Reading the interface of a minibinder for phosphoribosylglycinamide formyltransferase

The starting design is a helical, 63-residue minibinder modeled against bacterial phosphoribosylglycinamide formyltransferase. All structures and binding effects here are computed predictions, not measurements.

Target sequence: MTHRLAIILSGRGSNFEAIADAVARGEIPDTEIVAVISDVPSAPGLASARARGLPAHAVDRGAFANRRAHEEEVLQILAASGPDLICLAGYMRVLSPEFVGKFRGRILNVHPSLLPKYPGLESQRRALEAGETESGCTVHVVDQGTDTGPVVLQVRVPILPGDTPELLSGRILRREHEAYPEAIRRFLAAGRP

Starting design: MREIMRELNKVDQLSLSEEQFDLYSEAYGAVAPYVLDDEFLKKNSPYTEEQAEEIYERFLAAR

Here is the predicted structure of the unmutated complex.
């Protein structure tokens, strides 16, 4: 049985690249990427998808009157692509309850903190400001809360003297590239749809 | 912009009506590029910083 992944991103999508590399190397067995979707037509992640011969879809937010109309087009592409699992890789939009409900239990995200600590944006800056000695990344199932769904895999990353948000973010990101493909492999092996 | 994002981060999405969620979601997406200070995301945003603030104010008014 071949698992069908869809990727949704807004920018570079380096986690998408890590996932795609892992699929190509057979590190996530019996898996193919059936759609790469972005709300930004010029997203480098879409260019990367095209260069890899993967189905790339630009759904320009600016072409739609409102978020509902935009999200409906994304949902139509997903319906046509038939993914078993959706992986968010730097998608900047909050998914609606309808979207989450249609794919209940089948949406993953990676967040650059040790959830439940520091949900939402700028988690690295907030961890530094709070005086934390470590941070990390968490791959989790998306539910209707902000970064509140069940944890699939969590990796700790030290905060070093002199860290800036940029230095910490880079350190965490390198671990995300390892954690996200492994989390997908474990999630699929557990028999999740 | 960070102040707005800190308030948005406190929002319990499960408590929002459908209309409130639409405004919340639009505000979050509009504010995020400026909080992240990401040149690519800002350049490609359909909203200026002022418009993002206006969207947030509409969300507050709907609460």

Binder helix 1 lies against target Leu121, Glu122, Arg125 and Glu129, and the following loop reaches target Gln144 and Thr146. Helix 2 gathers Phe21, Tyr24, Ser25 and Tyr28 around target Val94, while its acidic side chains pair with target Arg61, Arg67 and Arg68. Helix 3 rests Phe40 on target Gly11, Val40 and Ser42 through Pro44. Each design modifies the best one so far, called the template.

1. With arginine in place of Asn9 and tyrosine in place of Phe21, the design is predicted to bind far more weakly than the template. Binder Asn9 originally grazes target Pro119 through Leu121, and binder Phe21 lies against target Arg67, Val94, Ser96 and Pro97. The variant cannot be placed reliably, so its contacts offer no explanation.

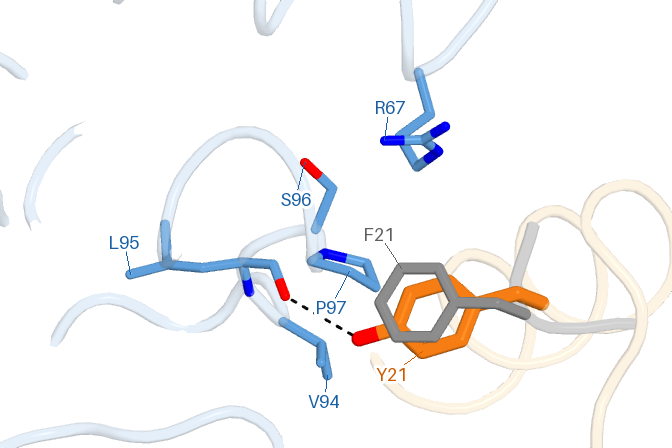
Tyrosine (orange) in place of Phe21 (gray), with target Arg67 and Val94 through Pro97 (blue). Dashes in these pictures mark polar contacts in a single prediction; the text goes by what most predictions agree on, which may be fewer bonds.

2. With tyrosine in place of Phe21 and glutamine in place of Tyr47, the binder is expected to lose affinity. Its new tyrosine hydrogen-bonds to the backbone of target Leu95 but leaves target Arg67, while position 47 loses a faint contact with target Arg61. Either substitution could be responsible.

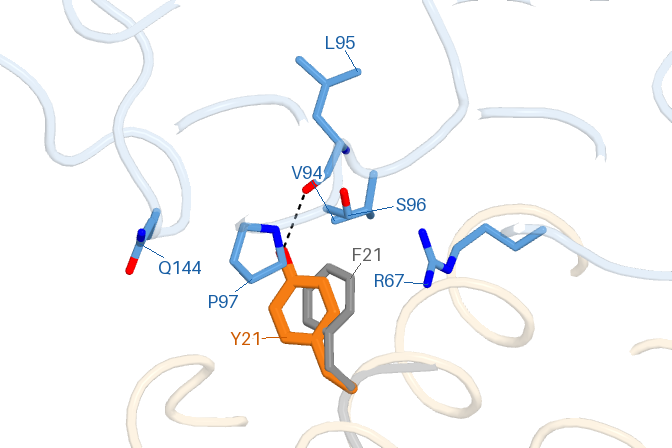
Tyrosine in place of Phe21, near target Arg67, Leu95 and Pro97.

3. A design with isoleucine in place of Phe21 and tryptophan in place of Tyr24 is set against the template, and its predicted binding is far inferior. Both original rings touch target Val94. Reshaping them may spoil that fit, but no dependable bound structure emerges to confirm it.

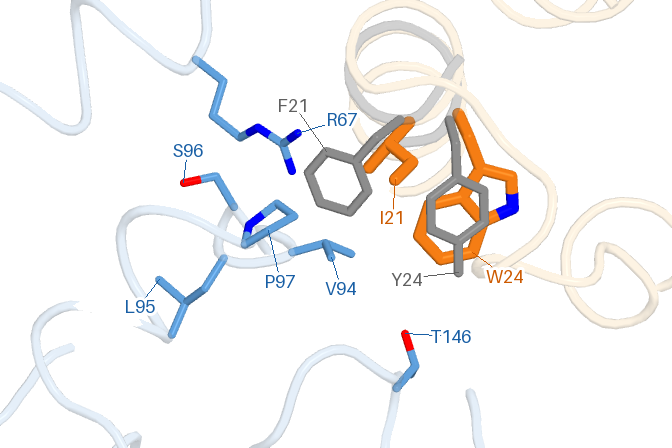
Isoleucine in place of Phe21 and tryptophan in place of Tyr24, near target Val94 through Pro97.

4. Putting tryptophan in place of Asn9 and leucine in place of Ala32 greatly weakens modeled binding. Light contacts become fuller: the tryptophan meets target Pro119, Gly120 and Thr146, and the leucine meets target Met92 and Leu121. However, binder Arg2 and Val35 lose their packing against target Glu122, suggesting that the added bulk shifts neighboring parts of the interface.

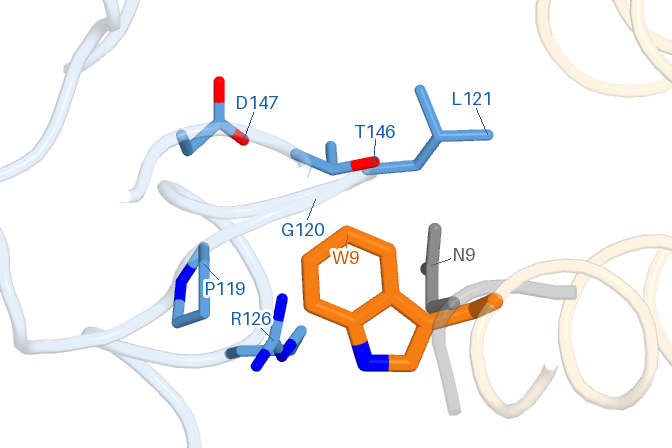
Tryptophan in place of Asn9, near target Pro119, Gly120 and Thr146.

5. With asparagine in place of Asp22 and arginine in place of Glu26, the design is predicted to be much the weaker binder. In the template, the aspartate forms salt bridges with target Arg67 and Arg68, and the glutamate with target Arg61. The variant finds no convincing placement, plausibly because it removes negative charge and adds positive charge opposite clustered arginines.

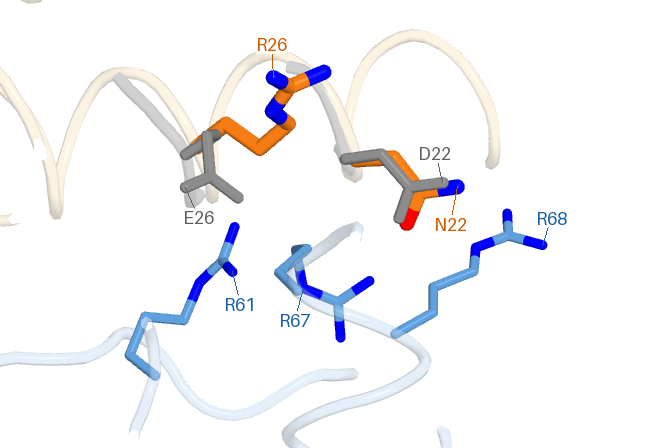
Asparagine in place of Asp22 and arginine in place of Glu26, overlaid on the template's pose beside target Arg61, Arg67 and Arg68.

6. With arginine in place of Gln13 and serine in place of Leu14, the binder is expected to gain affinity. Like the glutamine, the arginine hydrogen-bonds to target Thr146, but it also lies along target Val94, Gly145 and Thr146 and bonds to the Gly145 backbone. Its longer reach may outweigh the leucine's lost contact with target Gln144. Both substitutions enter the template.

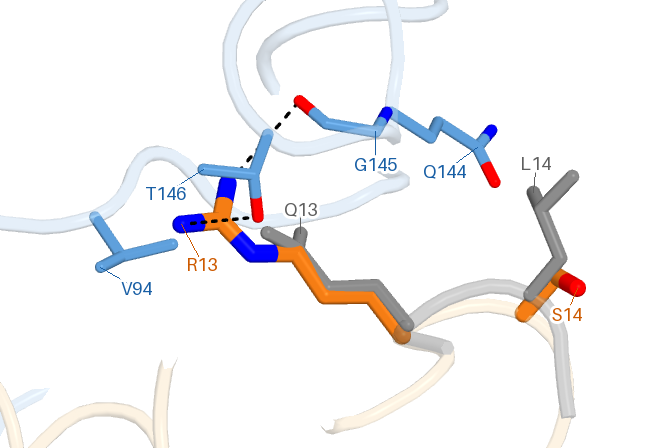
Arginine in place of Gln13 and serine in place of Leu14, near target Val94 and Gln144 through Thr146.

7. A design with glutamate in place of Met5 and leucine in place of Gly29 is compared with the template, and its computed binding is superior. Position 5 trades target Leu121 for packing against Glu122 and a salt bridge with Arg125. The leucine covers target Met92 and Arg93, where glycine only brushes Met92. Nearby salt bridges rearrange, and binder Asn9 gains a hydrogen bond to the backbone of target Leu121. The credit cannot be divided, and both substitutions are kept.

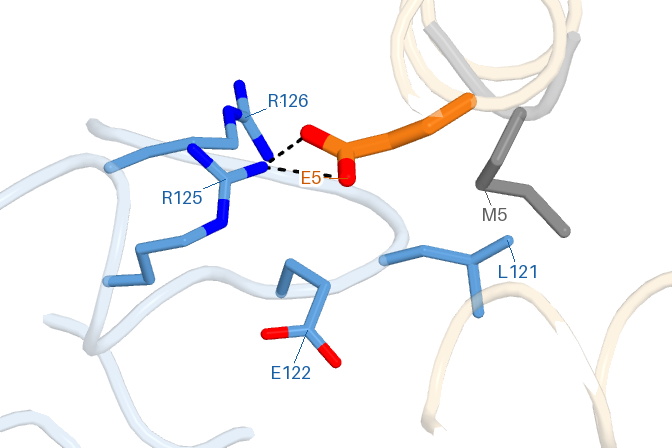
Glutamate in place of Met5, near target Leu121, Glu122 and Arg125.

8. Putting tyrosine in place of Phe21 and glutamate in place of Leu29 improves predicted binding. The tyrosine again exchanges target Arg67 for the Leu95 backbone. The glutamate gives up target Met92 but forms salt bridges with Arg61, Arg67 and Arg93 and a hydrogen bond to the Val94 backbone. Since earlier designs with Tyr21 fare poorly, this charge pairing is the likelier cause, though neither substitution is tested alone. Both carry forward.

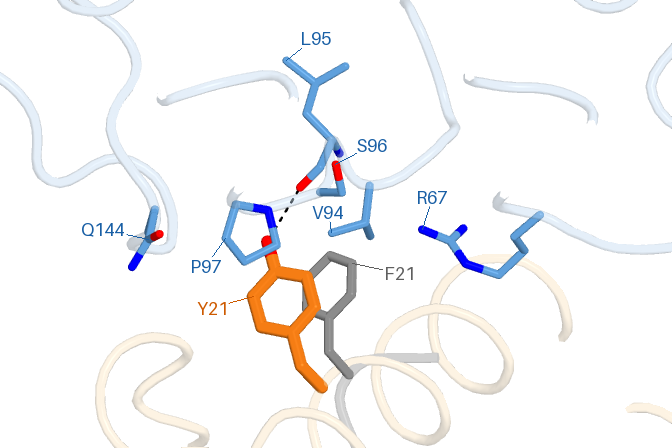
Tyrosine in place of Phe21, near target Val94, Leu95 and Pro97.

9. With lysine in place of Arg2 and lysine in place of Asn44, the design is predicted to be a weaker binder than the template. Binder Lys2 keeps the salt bridge to target Glu129 and stays near the positive Arg125, but no longer packs against it. Binder Lys44 still touches target Val40 but loses the hydrogen bond to target Ser42. Either loss could matter.

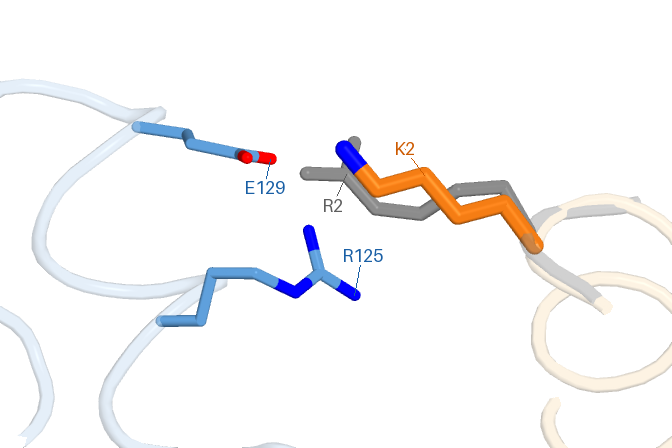
Lysine in place of Arg2, near target Arg125 and Glu129.

10. With valine in place of Ser25 and leucine in place of Glu29, a large loss of affinity is expected. No trustworthy complex emerges. Leucine cannot maintain the glutamate's salt bridges, yet it is tolerated in design 7. That casts suspicion on the branched valine too, which may crowd target Arg67 and Val94 where serine fits.

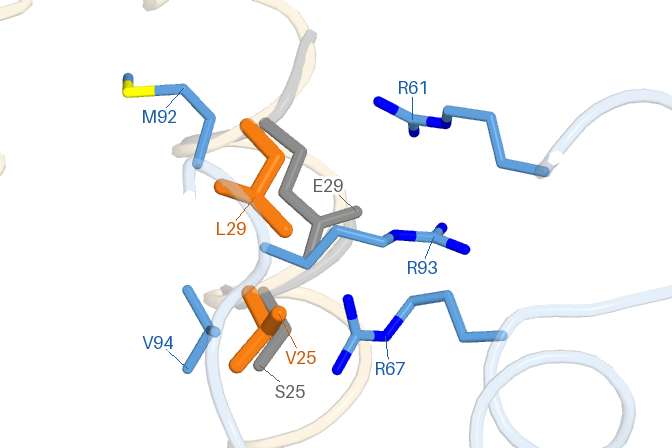
Leucine in place of Glu29 and valine in place of Ser25, overlaid on the template's pose beside target Arg67, Arg93 and Val94.

11. A design with valine in place of Arg13 and phenylalanine in place of Leu41 is set against the template, and its predicted binding is about the same. The valine only skims target Gln144 through Thr146, where arginine sits closely. The phenylalanine retains target Met92 and adds Ser10 and Gly11. A loss and a gain may cancel, or both may be small. The template stands.

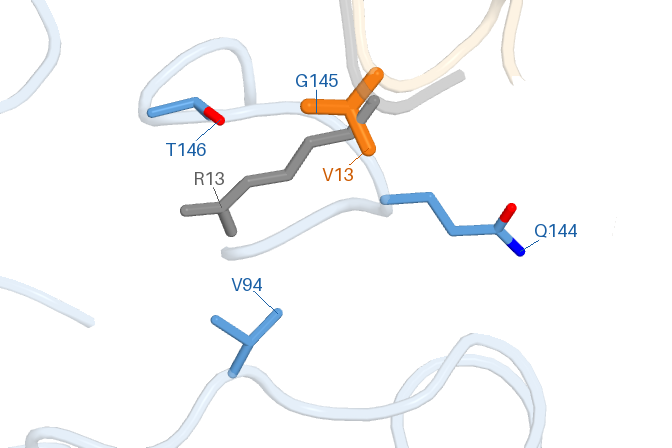
Valine in place of Arg13, near target Val94 and Gln144 through Thr146.

12. Putting glutamine in place of Asn9 and aspartate in place of Ser25 sharply weakens modeled binding. Position 9 moves its hydrogen bond from the backbone of target Leu121 to that of Pro119, and binder Glu5 loses its salt bridge with target Arg125. The aspartate keeps serine's packing and gains a salt bridge with target Arg67. That gain may not repay the cost of holding a charge against the nonpolar target Val94.

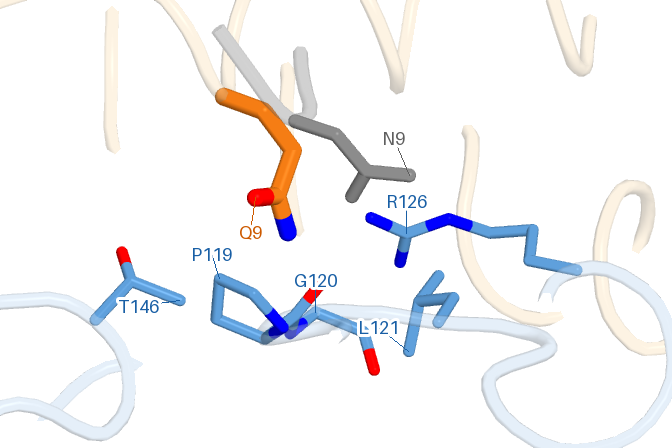
Glutamine in place of Asn9, near target Pro119 through Leu121.

13. With histidine in place of Arg13 and tryptophan in place of Tyr21, the design is predicted to be the weaker binder. The histidine hydrogen-bonds to target Thr146 and the Gln144 backbone but lacks arginine's contact with Val94. The tryptophan spreads over target Val94 through Pro97 without tyrosine's bond to Leu95. Broader coverage apparently fails to offset these losses.

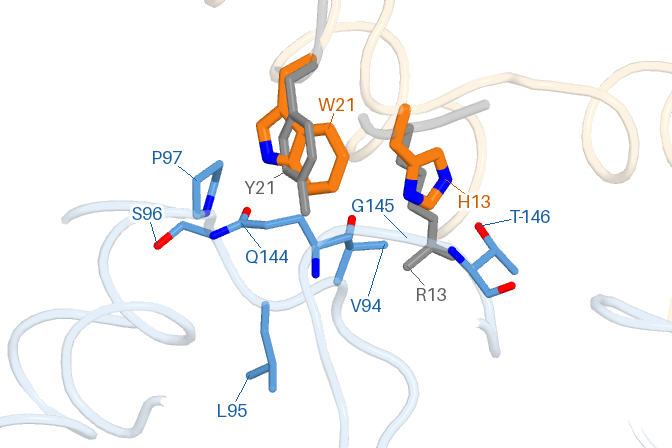
Tryptophan in place of Tyr21 and histidine in place of Arg13, near target Val94, Leu95 and Thr146.

14. With tryptophan in place of Glu29 and asparagine in place of Leu36, the binder is expected to lose much affinity. The tryptophan touches target Met92 and Arg93 and hydrogen-bonds to target Asp39, but forfeits the glutamate's salt bridges. The small, polar asparagine hardly reaches target Leu121 and Glu122, which leucine covers. Lost charge pairing and lost packing may both contribute.

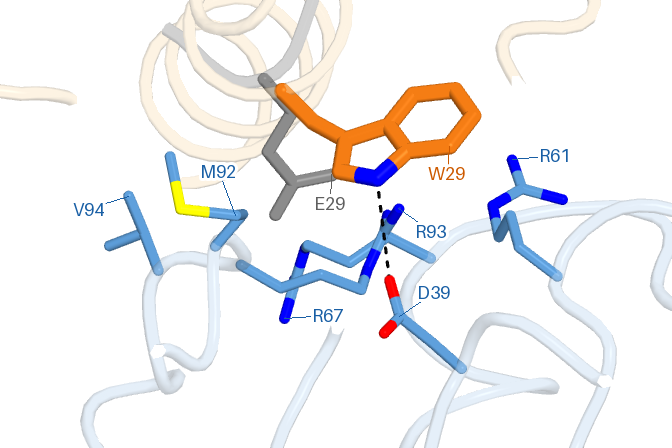
Tryptophan in place of Glu29, near target Asp39, Met92 and Arg93.

15. A design with glutamine in place of Asn9 and isoleucine in place of Leu36 is compared with the template, and its computed binding is essentially indistinguishable. Position 9 loses its bond to the backbone of target Leu121, but binder Glu5 gains one there. The isoleucine keeps target Leu121 and exchanges Glu122 for Met92. Since Gln9 is tolerated here, Asp25 becomes the likelier problem in design 12. Neither substitution is kept.

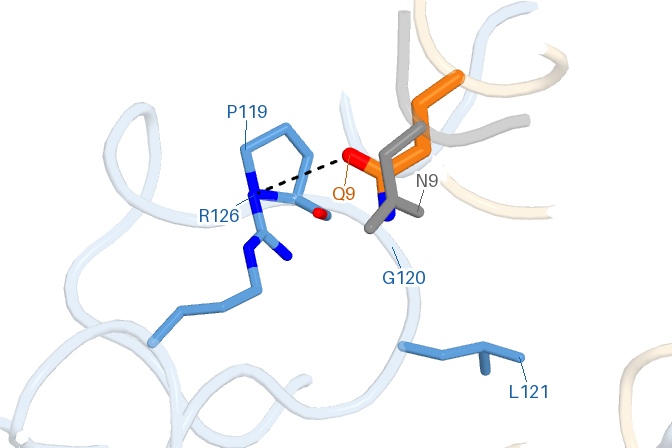
Glutamine in place of Asn9, near target Pro119, Gly120 and Leu121.

The best overall is design 8, which carries Glu5, Arg13, Ser14, Tyr21 and Glu29 and is predicted to bind far better than the start.

Final design: MREIERELNKVDRSSLSEEQYDLYSEAYEAVAPYVLDDEFLKKNSPYTEEQAEEIYERFLAAR

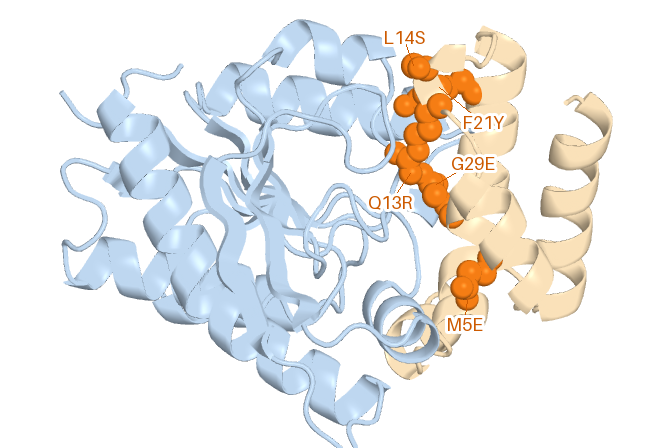
The final complex, with the target pale blue, the binder pale orange and side chains that differ from the start as orange spheres.

The predictions favor a binder centered on helix 2, with acidic side chains facing the target's arginines. Glutamate at 29 suits target Arg61, Arg67 and Arg93, and alongside it tyrosine at 21 reaches the target's Leu95 backbone. Between them, position 25 appears to need something small and neutral, such as serine.

Around that center, the models favor glutamate at 5 facing target Arg125, a modest amide at 9, arginine at 13 along the target's Thr146 loop (though valine holds level when paired with Phe41), and leucine or isoleucine at 36 against target Leu121. Binder Arg2 and Asn44 fare better than a pair of lysines. Binder Tyr28 and Phe40 supply aromatic packing but are never varied.

The predictions disfavor removing the acids at 22 and 26 together, adding bulk at 9 and 32 together, placing valine or aspartate at 25, and combining tryptophan at 29 with asparagine at 36. Because every substitution comes with a partner, each single-position preference remains an inference.